# Mutating a nanobody against a VbhA antitoxin domain

The target is an antitoxin VbhA domain-containing protein from Actinomycetes.

Target sequence: MAVSGDPEWAECYPDLFAELTIEQKWSVHNTIASNEMAGWEPTRGNVADLIALTRGAITLEEFVRRGREGLAAKQTSCDDHGCGVHL

Starting nanobody, numbered sequentially along the chain: QVQLQESGGGLVQPGGSLRLSCAASGFTSDPFFMSWVRQAPGEGREWVSDILWQLPLVFYADSVKGRFTIARDNVKNTLYLLMDSLKSDDTAVYYCARSRRMLRHNIGAADHWGQGTQVTVSS

Co-folded model of the target and the binder:
């Protein structure tokens, strides 16, 4: 079976990837995969924000602000078990 | 004023490794990308990798994914490109760049460039 199709992340969040071309879907997927290897555990919101940045729908400042707020909230509210329920 | 200076290029055999550095100064608190872009002899410029400095997040061209690693040292304000499993196709001048946008699809978005460092992969 050698038929190309949607990448795994597009299948996880089909609504978020719905308007992307196949090339864009693979670009976003490969970006997530590269950062997962470095220890990144993206939330749905992180994936949505990355897609928005890639499409030019949000500014770089807004993307970083959302990323920092998510990180800060995680650091403030999480212990060993509280934030992992819906990862 | 942003200033960028690449180093670490050289001659290596296929399968070899190199680490490129880009010493940077003049950064502001605003978010930015740092990037590697390469230009082979007689070719146009090719985007290699972006890093969003502050988070960070990394982005790679398909041609280098799995072989190259972009990294930063936030204390020394230095960008790195760790190149492994080098091939003759990797021969190029490698440029460090800074921008407010990813260079992945828009190399013209770079607002500052280094002078480049030569990487030659030859048996």
């Amino acid at each position: 079976m050698a038929v190309s199709g949607d990448p795994e992340w597009a299948e996880c969040y089909p609504d978020l990837f719905a308007e992307l071309t196949i090339e864009q879907k693979w670009s976003v997927h490969n970006t997530i995969a590269s950062n997962e290897m470095a220890g990144w555990e993206p939330t749905r919101g992180n994936v949505a924000d990355l897609i928005a940045l890639t499409r030019g729908a949000i500014t770089l400042e807004e993307f970083v602000r959302r990323g920092r707020e998510g990180l800060a909230a995680k650091q403030t509210s999480c212990d060993d078990h509280g934030c992992g329920v819906h990862l | 004023q942003v200033q960028l200076q690449e180093s670490g290029g050289g001659l290596v055999q296929p399968g070899g490794s190199l680490r490129l550095s880009c010493a940077a100064s003049g950064f502001t608190s605003d978010p930015f990308f740092m990037s590697w872009v390469r230009q082979a002899p007689g070719e146009g410029r090719e985007w290699v990798s972006d890093i969003l400095w502050q988070l960070p997040l990394v982005f790679y061209a398909d041609s280098v994914k799995g072989r190259f690693t972009i990294a930063r040292d936030n204390v020394k304000n230095t960008l790195y490109l760790l190149m492994d499993s080098l091939k003759s196709d990797d021969t190029a001048v490698y440029y460090c760049a800074r921008s407010r946008r990813m260079l992945r699809h828009n190399i013209g978005a770079a607002d500052h460039w280094g002078q480049g460092t030569q990487v030659t992969v030859s048996s």

All structures and binding effects described here are a model's predictions, plausible but not measured.

## Round 1: L57F

Leu57 lies in CDR2 of the starting nanobody, which has no reliable placement on the target. L57F is evaluated for its effect on binding, and the prediction is favorable. A defined complex appears, with Phe57 against target Thr31, Asn35, Trp40 and Leu50. The flat ring probably fills this site better than branched leucine does. The variant becomes the baseline.

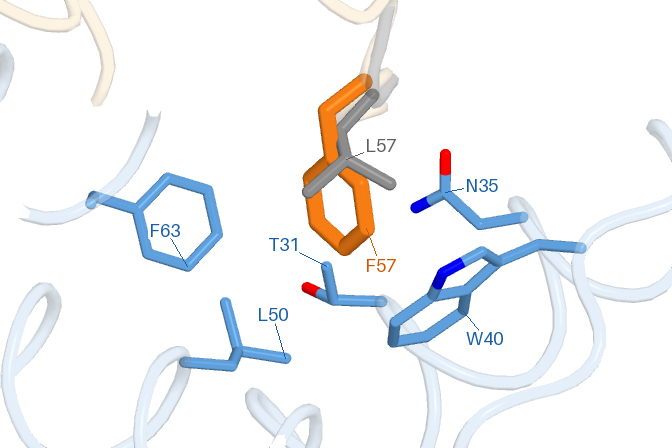
L57F beside target Thr31, Asn35, Trp40, Leu50 and Phe63, with the old side chain gray, the new one orange and target residues blue. Only one of the repeated predictions is pictured each time, with dashes for its possible hydrogen bonds; some don't hold up in repeat predictions, and the text doesn't count them.

## Round 2: V58Q

Val58, in CDR2, rests on target Ser34, and its backbone hydrogen-bonds to target Asn35. Predicted binding strength for V58Q is far lower than for the baseline. The complex is no longer well defined. Valine's β-branch may hold the backbone in an extended shape that flexible glutamine supports less well. Val58 stays.

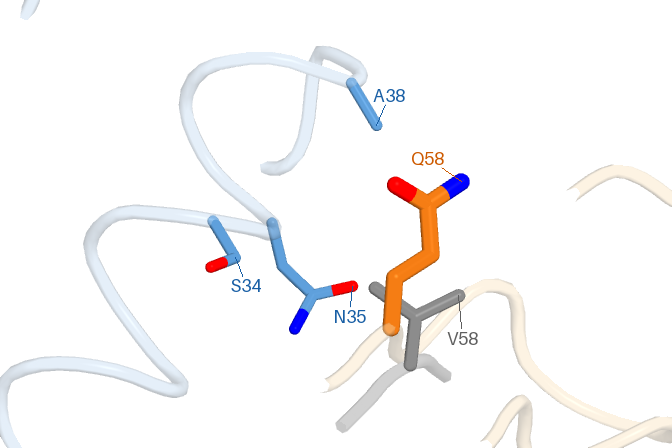
V58Q with target Ser34, Asn35 and Ala38.

## Round 3: F59T

Phe59, also in CDR2, lies against target Thr31. If we introduce F59T, we expect looser binding. The model cannot place this variant with confidence, perhaps because threonine is too small to replace the ring's packing surface. Phe59 is kept.

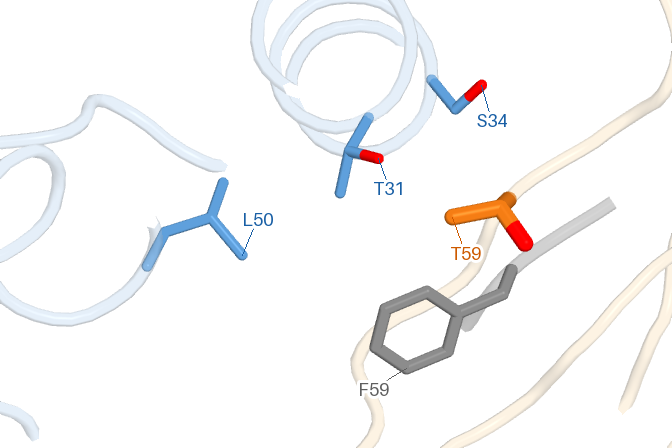
F59T near target Thr31, Ser34 and Leu50.

## Round 4: F33S

Phe33, in CDR1, contacts target Leu60. The computed call on F33S is favorable. Ser33 only grazes that leucine, while binder Met102 gains a contact with target Leu53. Binder Pro31 leaves target Leu60, and binder Lys65 loses its hydrogen bond to target Asn30. Removing the bulky ring may let the loops settle differently, though the contacts alone do not explain the gain. The baseline is now F33S/L57F.

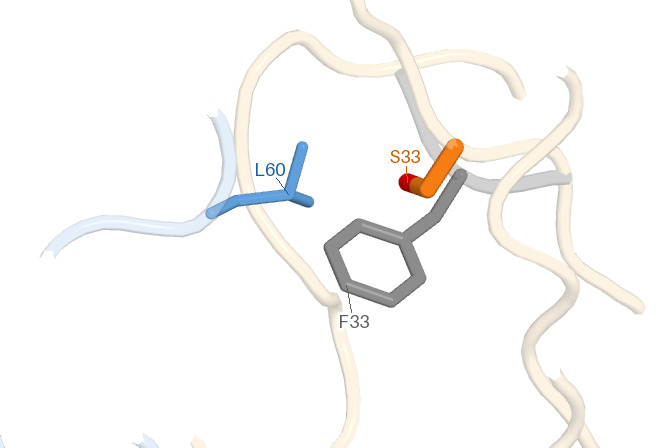
F33S beside target Leu60.

## Round 5: F59E/R100Q

Phe59 now touches target Thr31 and Leu50, while Arg100 in CDR3 just brushes target Leu60. Modelled binding for F59E/R100Q is much weaker than for the baseline, and no dependable complex emerges. A carboxylate on a largely nonpolar patch is a plausible cause, but the two mutations are not separated here. Neither is retained.

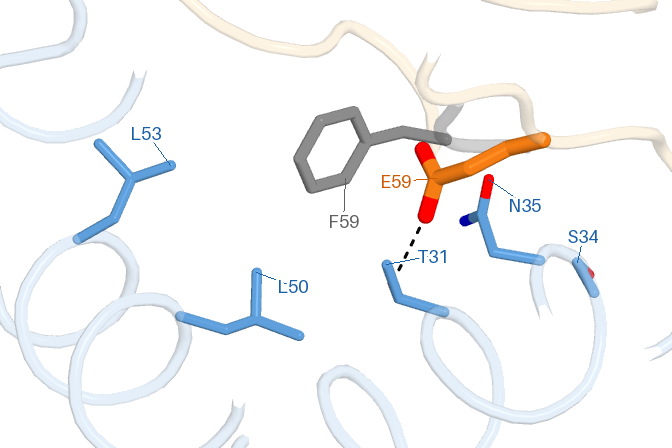
F59E among target Thr31, Ser34, Asn35, Leu50 and Leu53.

## Round 6: F57L

Phe57 sits among target Thr31, Asn35, Trp40, Leu50 and Phe63. If we restore the original residue with F57L, the model predicts much looser binding. The nanobody loses its defined position. This mirrors round 1 and suggests that the ring is still needed when Ser33 is present. The baseline stands.

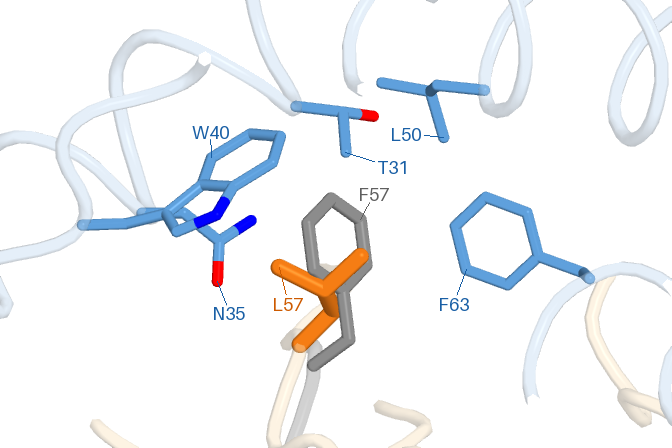
F57L with target Thr31, Asn35, Trp40, Leu50 and Phe63.

## Round 7: F57L/A109P

The same replacement of the ring beside target Trp40 is paired with a mutation at Ala109, a CDR3 residue without a consistent target contact. F57L/A109P is assessed, and the prediction is strongly unfavorable. Placement is again uncertain. F57L alone suffices for such a loss, so we learn only that proline does not rescue it. Both are dropped.

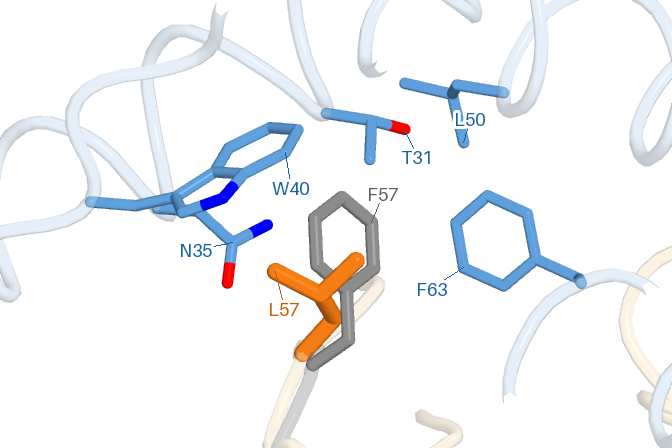
F57L, from the double mutant, with target Thr31, Asn35, Trp40, Leu50 and Phe63.

## Round 8: L55G

Leu55, in CDR2, lies on a target helix at Phe63, Val64 and Gly67. Computed affinity for L55G falls far below the baseline, with no clear binding mode. Glycine removes the hydrophobic side chain and adds backbone freedom, and either could be costly. Leu55 remains.

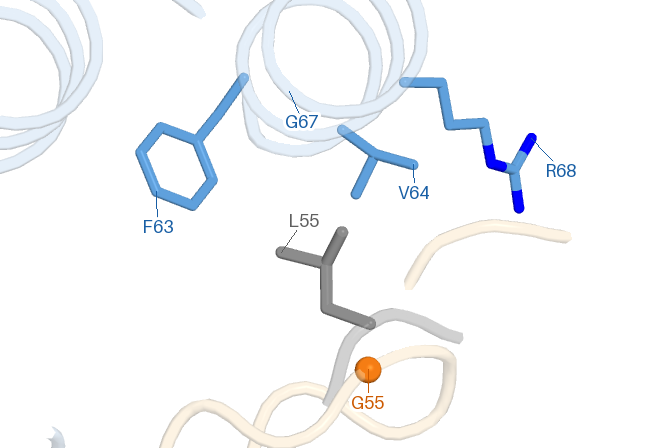
L55G facing target Phe63, Val64, Gly67 and Arg68.

## Round 9: F59R

The Phe59 ring covers target Thr31 and Leu50. With F59R, we expect much looser binding. The model finds no convincing arrangement. Arginine's flexible chain and charged tip are probably a poor substitute for a nonpolar face, and the mutation is set aside.

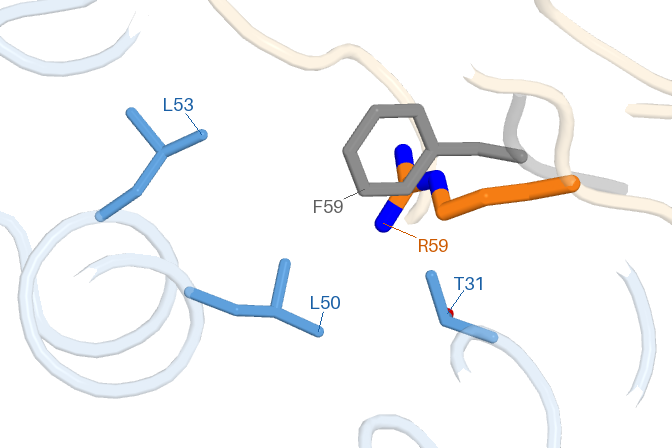
F59R near target Thr31, Leu50 and Leu53.

## Round 10: L55W

L55W puts an indole where leucine meets target Phe63, Val64 and Gly67. Its predicted effect on binding is strongly unfavorable. The complex becomes ill defined, which suggests that the space against this helix suits leucine's shape and cannot use more bulk. The baseline is unchanged.

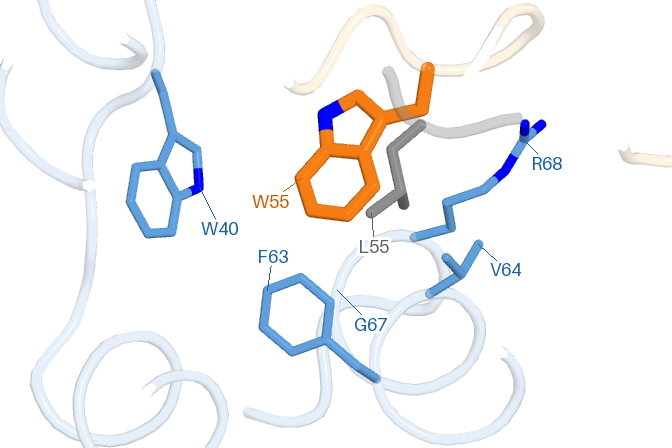
L55W with target Trp40, Phe63, Val64, Gly67 and Arg68.

## Round 11: F57W

F57W enlarges the ring that contacts target Trp40, Leu50, Phe63 and their neighbors. In the model, binding seems far weaker than for the baseline, and the nanobody has no settled position. Aromaticity is apparently not enough, as the indole may be too large for the site. Phe57 stays.

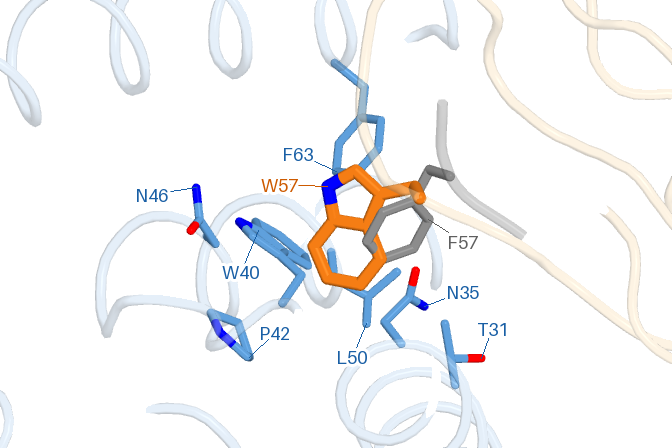
F57W among target Thr31, Asn35, Trp40, Pro42, Asn46, Leu50 and Phe63.

## Round 12: F57T

Phe57 reaches both polar target residues, Thr31 and Asn35, and hydrophobic ones, Trp40, Leu50 and Phe63. If we introduce F57T, the forecast is much looser binding. No reliable complex results. Threonine probably leaves the hydrophobic part unfilled, with its hydroxyl offering little in return. It is not carried forward.

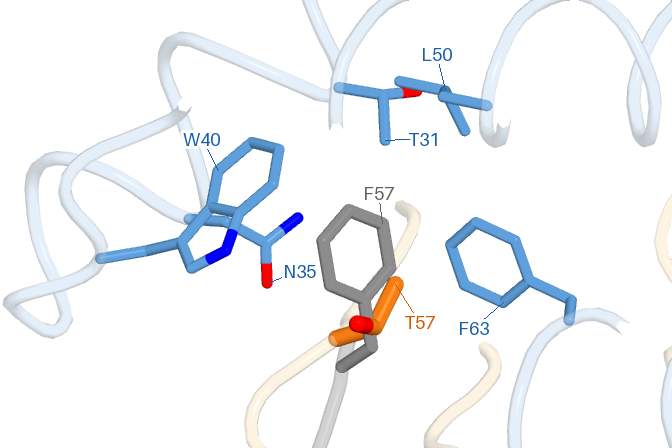
F57T laid onto the earlier design's pose, with target Thr31, Asn35, Trp40, Leu50 and Phe63.

## Round 13: V58I

V58I adds one carbon to the valine that touches target Ser34 and bonds through its backbone to target Asn35. The computed call is unfavorable. Ile58 keeps the hydrogen bond but loses the Ser34 contact, and binder Leu52 parts from target Val64. The β-branch may preserve the backbone shape while the extra bulk shifts the loop. Val58 is retained.

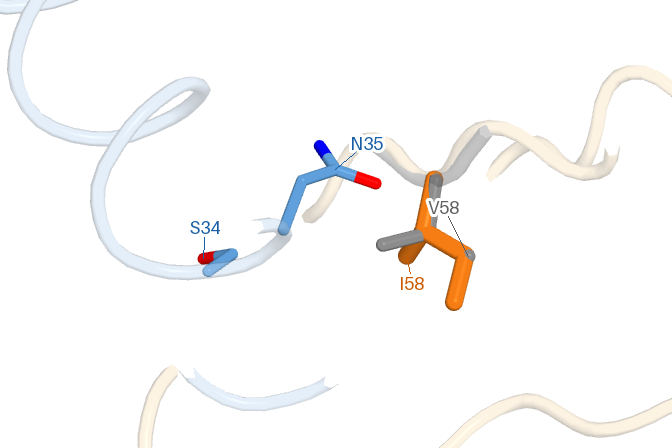
V58I beside target Ser34 and Asn35.

## Round 14: F57V/R101W

Phe57 occupies the site around target Trp40, whereas Arg101 in CDR3 only skims target Leu60. Predicted affinity for F57V/R101W is far lower than for the baseline, and the binding mode is unresolved. Loss of the ring is the likely cause, given the other results at position 57, but neither mutation is tested alone. Both are discarded.

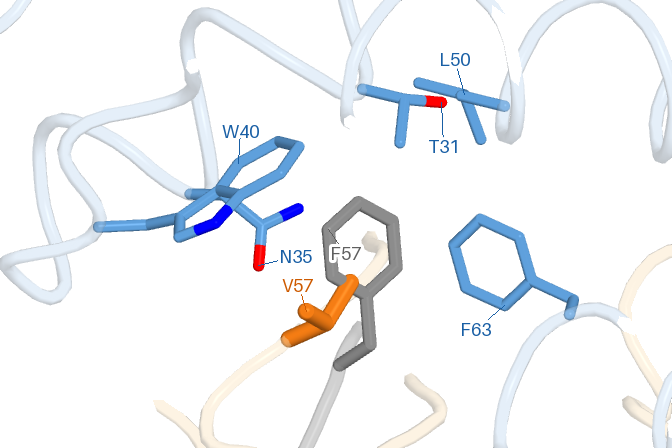
F57V with target Thr31, Asn35, Trp40, Leu50 and Phe63.

## Round 15: L55I

L55I moves the branch point of the side chain lying on target Phe63, Val64 and Gly67. With this mutation, we expect looser binding. Ile55 still meets the first two but no longer reaches Gly67. Leucine, branching farther from the backbone, probably fits better into the hollow that glycine leaves on the helix. Leu55 is kept.

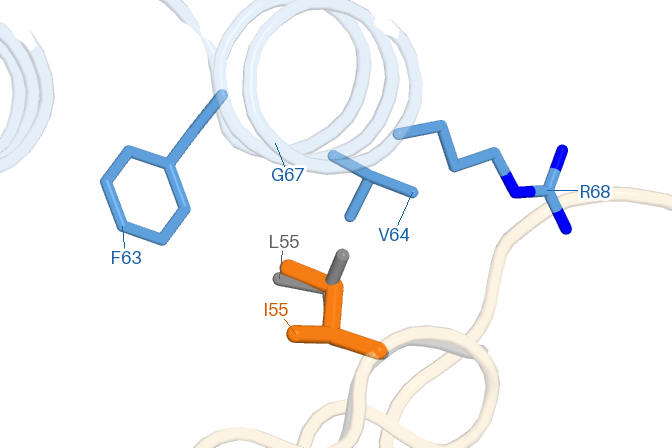
L55I facing target Phe63, Val64, Gly67 and Arg68.

## Round 16: F59M

F59M replaces the ring on target Thr31 and Leu50 with a nonpolar thioether. The prediction is strongly unfavorable, and the model cannot settle on a complex. Hydrophobicity alone seems insufficient, which points to a need for the ring's flat, rigid shape. Phe59 remains.

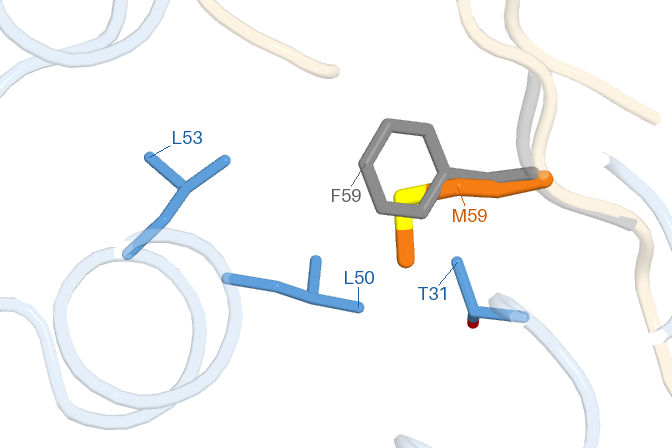
F59M near target Thr31, Leu50 and Leu53.

## Round 17: L52I/R104K

Leu52 in CDR2 contacts target Leu60, Phe63 and Val64, and Arg104 in CDR3 hydrogen-bonds to target Ser27. Predicted binding strength for L52I/R104K is higher than for the baseline. Ile52 keeps Leu60 and Phe63 but not Val64, and Lys104 preserves the hydrogen bond. Binder Val58 and Met102 lose their contacts with target Ser34 and Leu53, respectively. These changes do not account for the gain, and neither mutation can be credited alone. Both join the baseline.

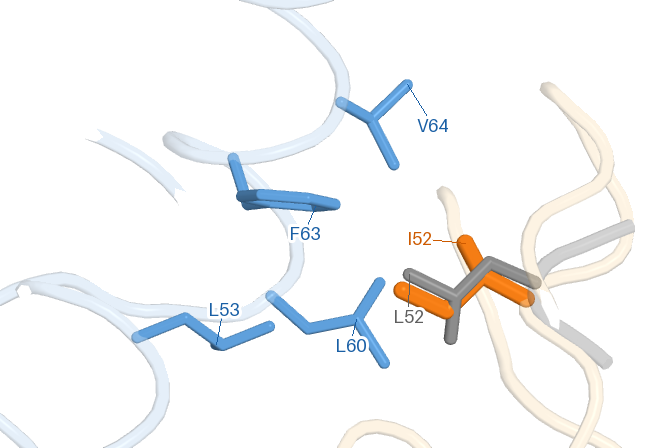
L52I with target Leu53, Leu60, Phe63 and Val64.

## The combination F33S/L52I/L57F/R104K

The best design carries these four mutations. It has a confidently modelled interface and is predicted to bind far better than the starting nanobody.

Final sequence: QVQLQESGGGLVQPGGSLRLSCAASGFTSDPFSMSWVRQAPGEGREWVSDIIWQLPFVFYADSVKGRFTIARDNVKNTLYLLMDSLKSDDTAVYYCARSRRMLKHNIGAADHWGQGTQVTVSS

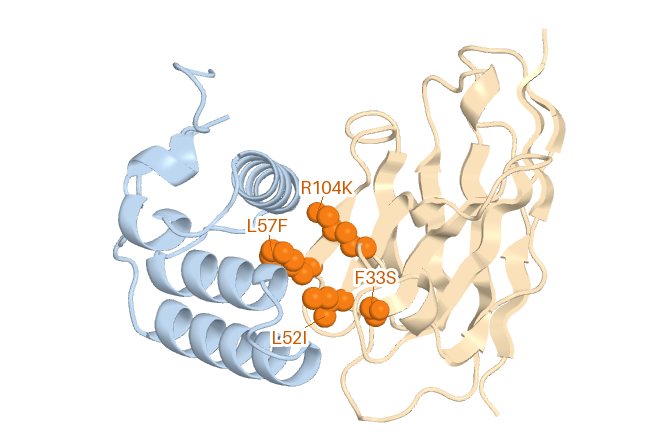
The final complex, with the target pale blue, the binder pale orange and the side chains that differ from the start as orange spheres.

## What the target wants from a binder

The predictions favor a closely fitted hydrophobic CDR2. Phe57 is central, meeting target Thr31, Asn35, Trp40, Leu50 and Phe63, and Phe59 adds a second ring on Thr31 and Leu50. Leucine suits position 55, against target Phe63 and Val64, and valine suits position 58, whose backbone bonds to target Asn35. Ile52, on target Leu60 and Phe63, is favored in combination with Lys104, a hydrogen-bond partner for target Ser27. At position 33, small serine is preferred to phenylalanine.

Around this core, binder Pro31 meets target Glu61 and Val64. Binder Gln54, Tyr60, Lys65 and Met102 meet target Arg68, Ser34, Asn30 and Leu60, respectively. Preferences at these positions are untested.

The predictions disfavor smaller or larger residues at 55 and 57, longer ones at 58, and charged, small or flexible substitutes for the ring at 59. Even isoleucine at 55 or 58 lowers predicted binding, so shape appears to matter here as well as hydrophobicity.